Reading a nanobody interface with a CsgD family regulator

The target is a CsgD family DNA-binding transcriptional regulator from Mycobacteriales, possibly a single domain of it: MIPPRPPNSPRDDDSPQGHLYRKPPLSAREVEVMIAWFASDSKTQAAKSVHISVGTINTHLTRIRQKYSSVGRPAPTKAALFARALQDGLTKLDDW

The starting binder is a nanobody, numbered sequentially along its chain: EVQLVESGGGLVQPGGSLRLSCVGSGRDSFQRNVGWYRQAPGQEPEFLARILGKRLAFYADSVKGRFTISRDLAKSTVYLQMDYLKPEDTAVYYCNAIGLPGGGEAWGQGTQVTVSS

Predicted structure:
Amino acid sequence: MIPPRPPNSPRDDDSPQGHLYRKPPLSAREVEVMIAWFASDSKTQAAKSVHISVGTINTHLTRIRQKYSSVGRPAPTKAALFARALQDGLTKLDDW
Amino acid sequence: EVQLVESGGGLVQPGGSLRLSCVGSGRDSFQRNVGWYRQAPGQEPEFLARILGKRLAFYADSVKGRFTISRDLAKSTVYLQMDYLKPEDTAVYYCNAIGLPGGGEAWGQGTQVTVSS
């Protein structure tokens, strides 16, 4: 018998729309890199914005996408990943 | 064409605070991606902080907790609040805008910050 899903330690989402998504375990640095990339016209500009190499940007983005896939929310495009970030409250529309 | 002007530098005692300003001017003074760097004599330039858009801020580990970047969009101004200043913070401080049309970049002329008894 499979037990019902217990309430987990995460708190209720305080968004007015109140959605609970399975959130991947992103580090603070990964969130910074992802947001810098959304704000940039190129990975070179993103890298400059957070003062790391383009190679490091690519490594972080690969890792971030793997983490989203692991929670059943694959994000193969920049637009999909941005939607995930909004859903998860990692950034807000008003920030843009 | 964007021109950047820094201000707010000066002499301050250790433990003190300063707020630097970076004002954009020219035809389009809005700057979406603005950062601060510093350079002491004989040193490589050091990244400090960057603000993207309205409030998305990034910091070098060396200044986290002491420096705060912010902006006033109505004044086309980006600020660097520097608290708990130390003698090793002595440098010329520069603001920088990236992501301009054509992938352009703009730099200010710099403002001197000196932390000394």

The site on the target comprises Glu32, Ile35, Ala36, Ala39, Gln45, Lys48, Ser49, Val50, Asp94 and Asp95 in helices, and Asp41, His51, Thr91 and Trp96 in loops. Every structure and outcome here is a computed prediction, unverified by measurement. Each trial alters the best design so far, called the template, and is compared with it.

Trial 1 changes binder leucine 56 to isoleucine in CDR2, where the leucine rests against target Ile35, Asp95 and Trp96. With this substitution, predicted affinity rises. Isoleucine keeps the same partners, and its earlier branch may fit this largely nonpolar patch better. Binder Tyr37 also gains a hydrogen bond to target His51, and binder Arg55 one to the backbone of target Asp94, while binder Ile98 leaves target Gln45. This design becomes the template.

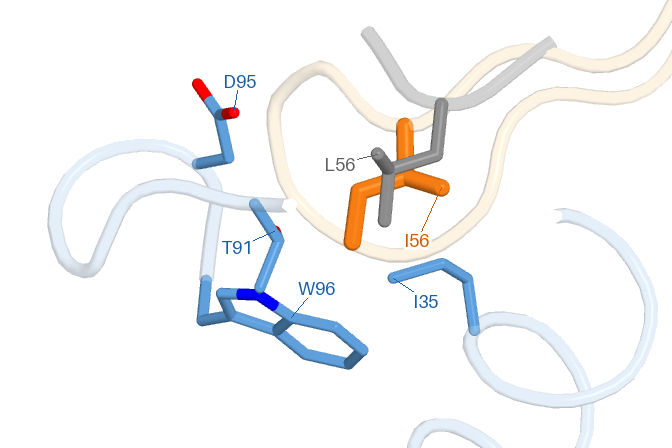
Leucine 56 to isoleucine beside target Ile35, Thr91, Asp95 and Trp96, with the old side chain gray, the new one orange and target residues blue. Dashes in these pictures mark polar contacts in a single prediction; some don't hold up in repeat predictions, and the text doesn't count them.

Trial 2 changes binder arginine 50 to histidine in CDR2 and glutamate 105 to tryptophan in CDR3. The arginine lies against target Ser49, and the glutamate forms a salt bridge with target Lys48. The pair seems to diminish modelled affinity sharply. No reliable binding arrangement emerges, and this trial alone cannot apportion the blame.

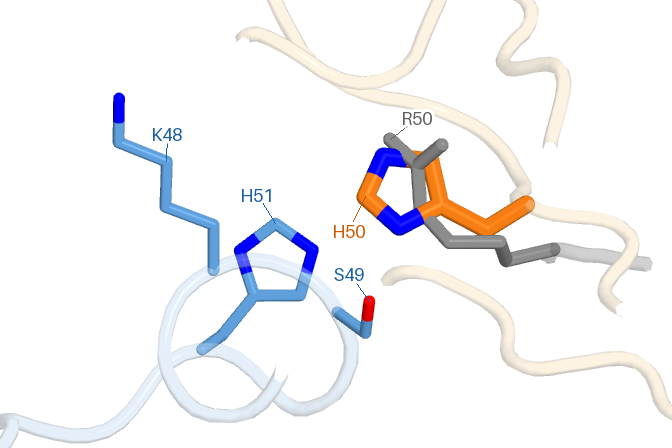
Arginine 50 to histidine near target Lys48, Ser49 and His51.

Trial 3 changes binder isoleucine 56 to alanine, at the contact with target Ile35, Asp95 and Trp96. In the model, this appears to compromise binding. Alanine only grazes target Ile35, so a methyl group is probably too small to cover the patch.

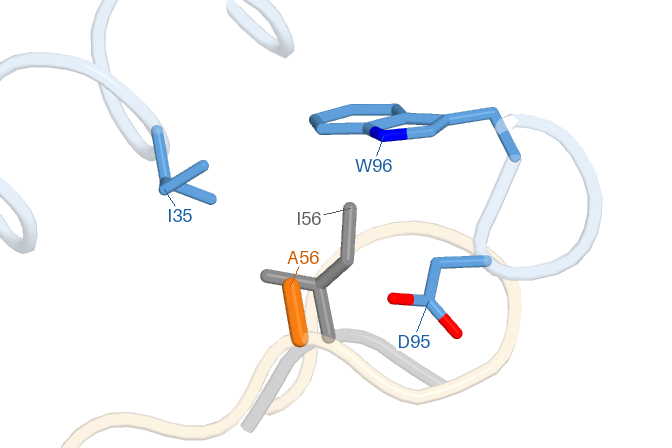
Isoleucine 56 to alanine near target Ile35, Asp95 and Trp96.

Trial 4 changes binder isoleucine 56 to leucine, at that same patch, and isoleucine 98 to valine in CDR3, against target Lys48. This variant is predicted to be a much weaker binder than the template, and it has no dependable placement on the target. The starting design docks with leucine 56, which casts suspicion on the shorter valine, although valine is not tested alone on this template.

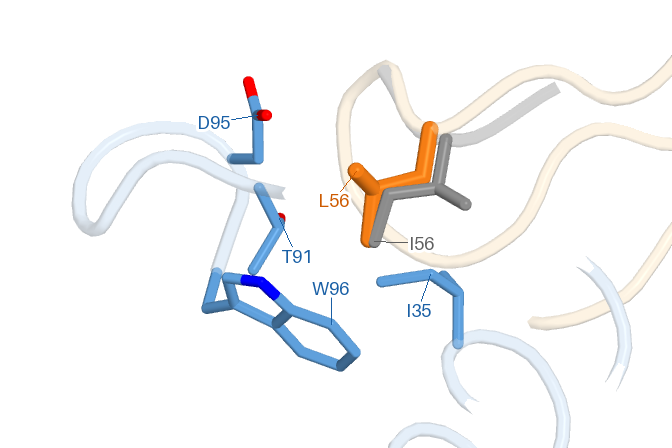
Isoleucine 56 to leucine near target Ile35, Thr91, Asp95 and Trp96.

Trial 5 changes binder isoleucine 98 to tyrosine, at the contact with target Lys48. With tyrosine, computed affinity falls. The ring touches both Gln45 and Lys48 of the target, so the contacts do not explain the loss. A flat, bulky side chain may simply fit less well.

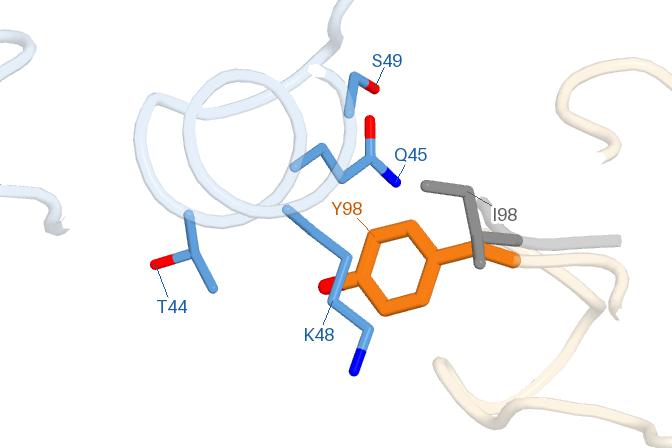
Isoleucine 98 to tyrosine near target Thr44, Gln45, Lys48 and Ser49.

Trial 6 changes binder arginine 50 to glycine, where the arginine meets target Ser49. The substitution seems to diminish predicted affinity greatly, and the model cannot place the binder with confidence. Arginine may fill space or support its neighbors in a way glycine cannot, which could also apply to the histidine of trial 2.

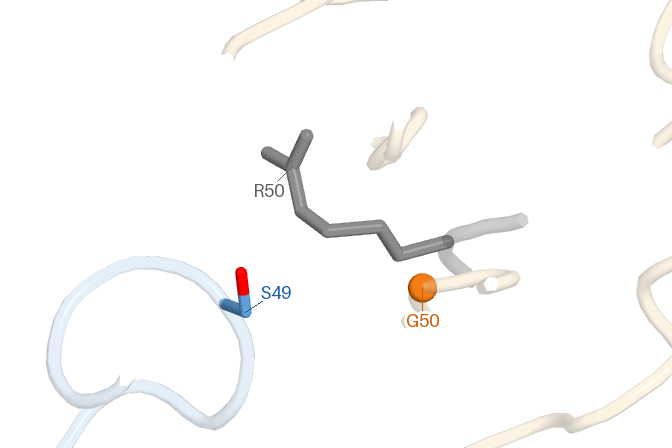
Arginine 50 to glycine near target Ser49.

Trial 7 changes binder isoleucine 98 to glutamine, again next to target Lys48. By the calculation, this appears to compromise binding. Glutamine still touches that lysine, but a polar amide is probably a poorer partner for the hydrocarbon part of its side chain.

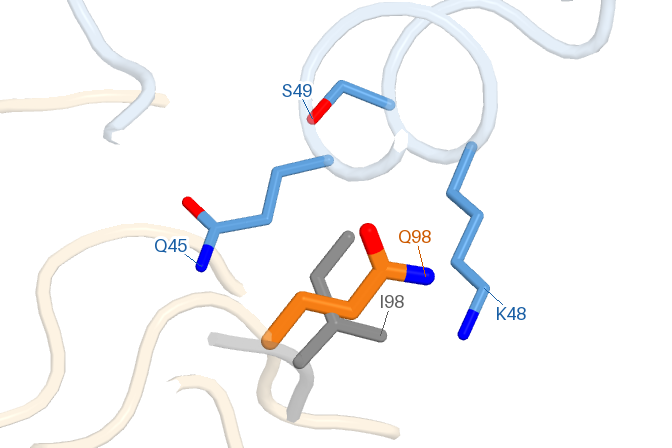
Isoleucine 98 to glutamine near target Gln45, Lys48 and Ser49.

Trial 8 changes binder glutamate 105 to tryptophan by itself, at the salt bridge with target Lys48. The variant is expected to be a weaker binder than the template. Tryptophan lies against the lysine but cannot pair with its charge, which likely explains the loss. The milder result suggests that histidine 50 contributes to the collapse in trial 2.

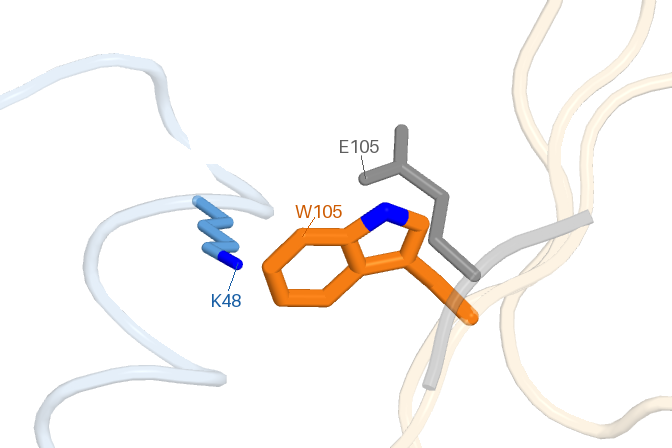
Glutamate 105 to tryptophan near target Lys48.

Trial 9 changes binder isoleucine 98 to leucine, at the contact with target Lys48. With leucine, predicted affinity rises. The new side chain reaches target Ser49 as well as Lys48, and binder Arg55 settles against target Asp95. Moving the branch outward probably improves the fit while keeping size and nonpolar character. The template now carries Ile56 and Leu98.

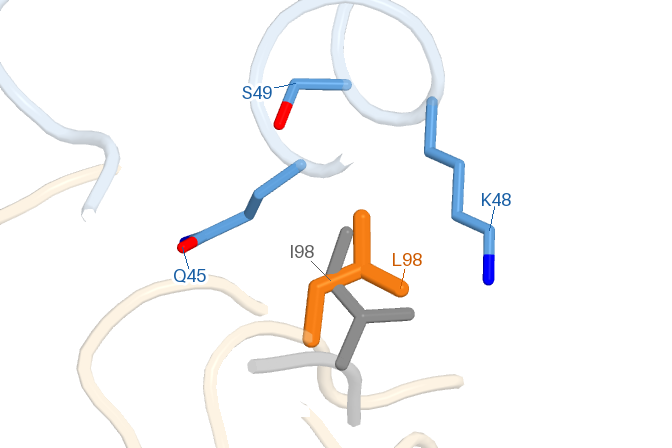
Isoleucine 98 to leucine near target Gln45, Lys48 and Ser49.

Trial 10 changes binder phenylalanine 58 to asparagine in CDR2 and leucine 98 to glutamine. The phenylalanine covers target Glu32, Ile35 and Val50, and the leucine touches target Lys48 and Ser49. Together they seem to diminish modelled affinity severely, leaving no credible complex. Glutamine 98 still docks in trial 7, so losing the aromatic ring plausibly adds to the damage, though that substitution is not isolated.

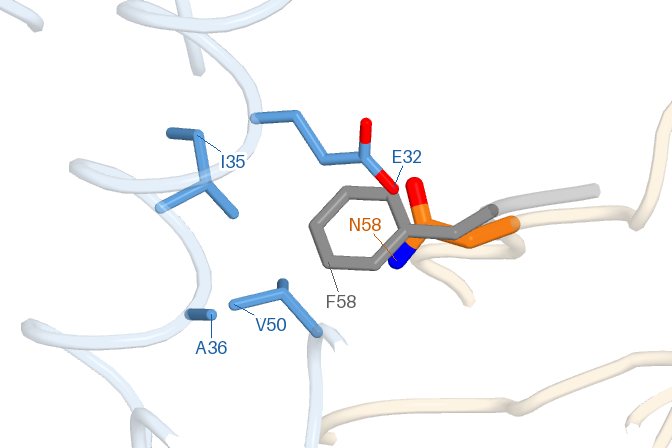
Phenylalanine 58 to asparagine near target Glu32, Ile35, Ala36 and Val50.

Trial 11 changes binder arginine 32 to tyrosine in CDR1 and glycine 99 to tyrosine in CDR3. The old residues only brush target Asp41 and Gln45, respectively. In the model, the pair appears to compromise binding badly. Binder Tyr32 finds no lasting partner, while the backbone of binder Tyr99 hydrogen-bonds to target Gln45. Binder Asn33 and Tyr37 lose their hydrogen bonds to target Ser49 and His51, suggesting that one or both new rings shift the binder.

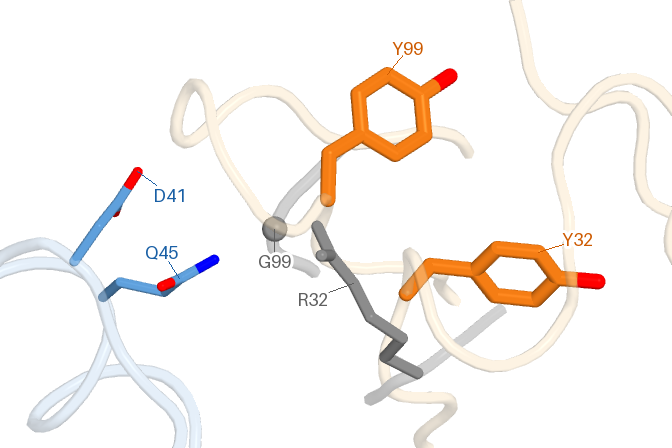
Glycine 99 to tyrosine and arginine 32 to tyrosine, with target Asp41 and Gln45.

Trial 12 changes binder glycine 53 to alanine in CDR2 and proline 101 to arginine in CDR3. The glycine skims target Asp95, and the proline has no consistent contact. This variant is predicted to be a stronger binder than the template. Binder Ala53 sits against target Trp96, binder Arg101 has no stable partner, and binder Arg55 loses its hydrogen bond to the backbone of target Asp94. A methyl group against the indole ring is a plausible source of the gain, but neither substitution is tested alone. Both join the template.

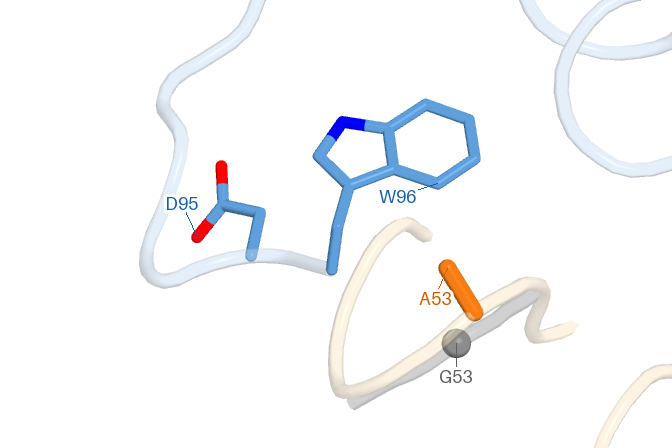
Glycine 53 to alanine near target Asp95 and Trp96.

Trial 13 changes binder glutamine 31 to asparagine in CDR1 and leucine 52 to tyrosine in CDR2. The glutamine has no persistent contact, and the leucine touches target Ala39. With these substitutions, computed affinity falls steeply. Binder Asn31 remains unengaged, while binder Tyr52 reaches target Ala39 and Trp96. However, binder Lys54, Ile56 and Leu98 lose target Trp96, Ile35 and Ser49, respectively. The ring may crowd its neighbors, though an effect of the asparagine cannot be excluded.

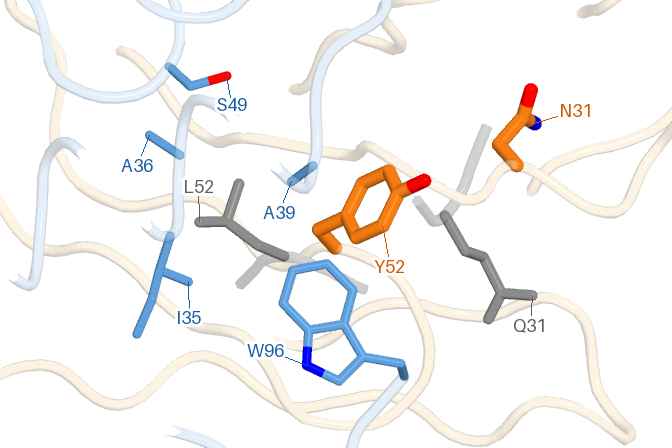
Leucine 52 to tyrosine and glutamine 31 to asparagine, with target Ile35, Ala36, Ala39, Ser49 and Trp96.

Trial 14 changes binder leucine 98 to glutamate, beside target Lys48 and Ser49. The substitution seems to diminish predicted affinity greatly. Glutamate forms a salt bridge with target Lys48 but leaves Ser49, and binder Asn33 and Tyr37 lose their hydrogen bonds to target Ser49 and His51. The new charge pair probably cannot repay the lost nonpolar packing and polar contacts.

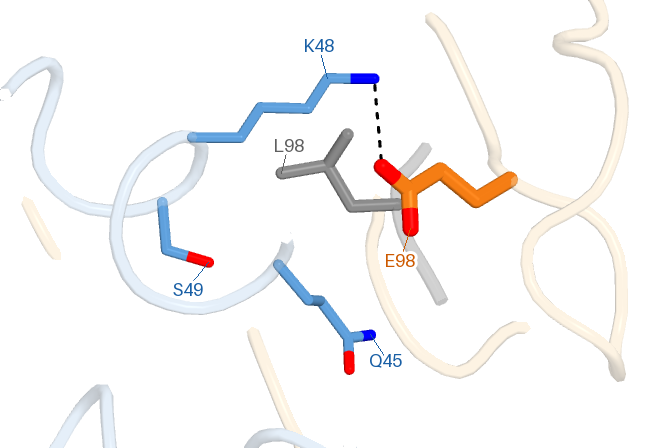
Leucine 98 to glutamate near target Gln45, Lys48 and Ser49.

Trial 15 changes binder asparagine 33 to serine in CDR1, where the asparagine hydrogen-bonds to target Ser49. By the calculation, this appears to compromise binding. Serine makes only glancing contact with target Gln45 and Ser49, and is probably too short to keep the bond.

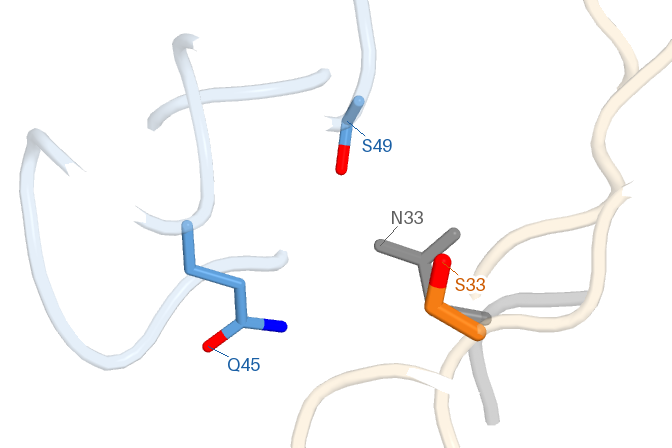
Asparagine 33 to serine near target Gln45 and Ser49.

Trial 16 changes binder leucine 98 to threonine, at the contact with target Lys48 and Ser49. The variant is expected to be a far weaker binder than the template. Threonine hydrogen-bonds to target Ser49 but gives up Lys48, while binder Phe47 and Phe58 lose target His51 and Val50, respectively. Again, a new polar bond seems a poor exchange for leucine's packing.

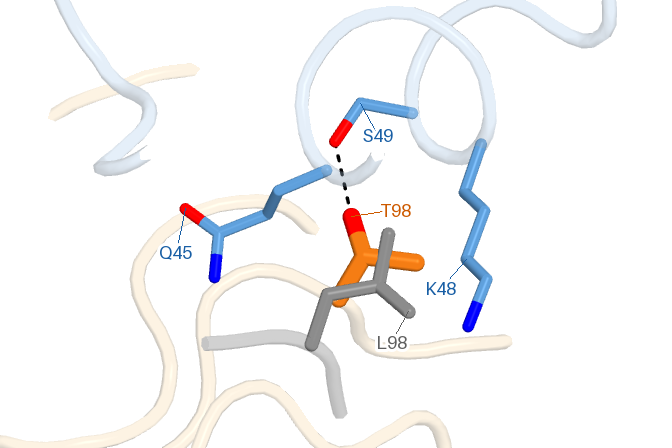
Leucine 98 to threonine near target Gln45, Lys48 and Ser49.

The best design comes from trial 12 and carries Ala53, Ile56, Leu98 and Arg101. It is predicted to bind far better than the start, with a confidently modelled interface.

Its sequence is: EVQLVESGGGLVQPGGSLRLSCVGSGRDSFQRNVGWYRQAPGQEPEFLARILAKRIAFYADSVKGRFTISRDLAKSTVYLQMDYLKPEDTAVYYCNALGLRGGGEAWGQGTQVTVSS

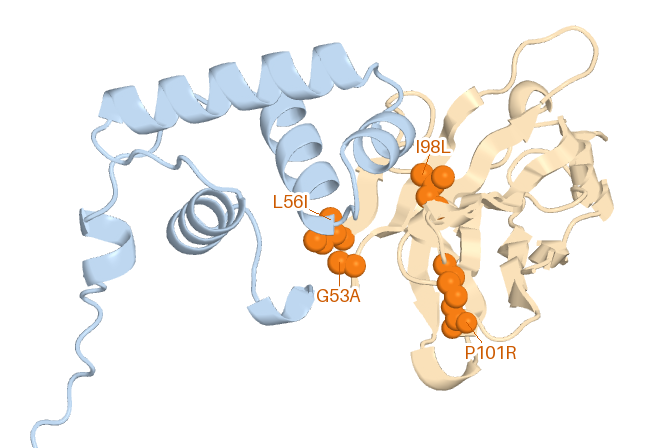
The final complex, with the target pale blue, the binder pale orange and side chains that differ from the start as orange spheres.

The predictions favor closely fitted nonpolar side chains at two places. Near target Ile35 and Trp96, binder position 56 does best with isoleucine, accompanied by Leu52, Ala53 and Phe58. Against target Lys48 and Ser49, binder position 98 does best with leucine. Around these, the predictions favor keeping binder Asn33 and Arg50 at target Ser49, and binder Glu105 paired with target Lys48. The modelled interface also has binder Lys54 and Arg55 forming salt bridges with target Asp94, and framework Tyr37 and Phe47 at target His51, although none of these four is varied.

The predictions disfavor shrinking binder positions 33, 50 or 56, and putting polar, charged or aromatic residues at 98. Tyrosines at 32, 52 and 99 are suspect, on the evidence of paired substitutions only. On this target, a new hydrogen bond or salt bridge is not expected to help if it costs the packing around it.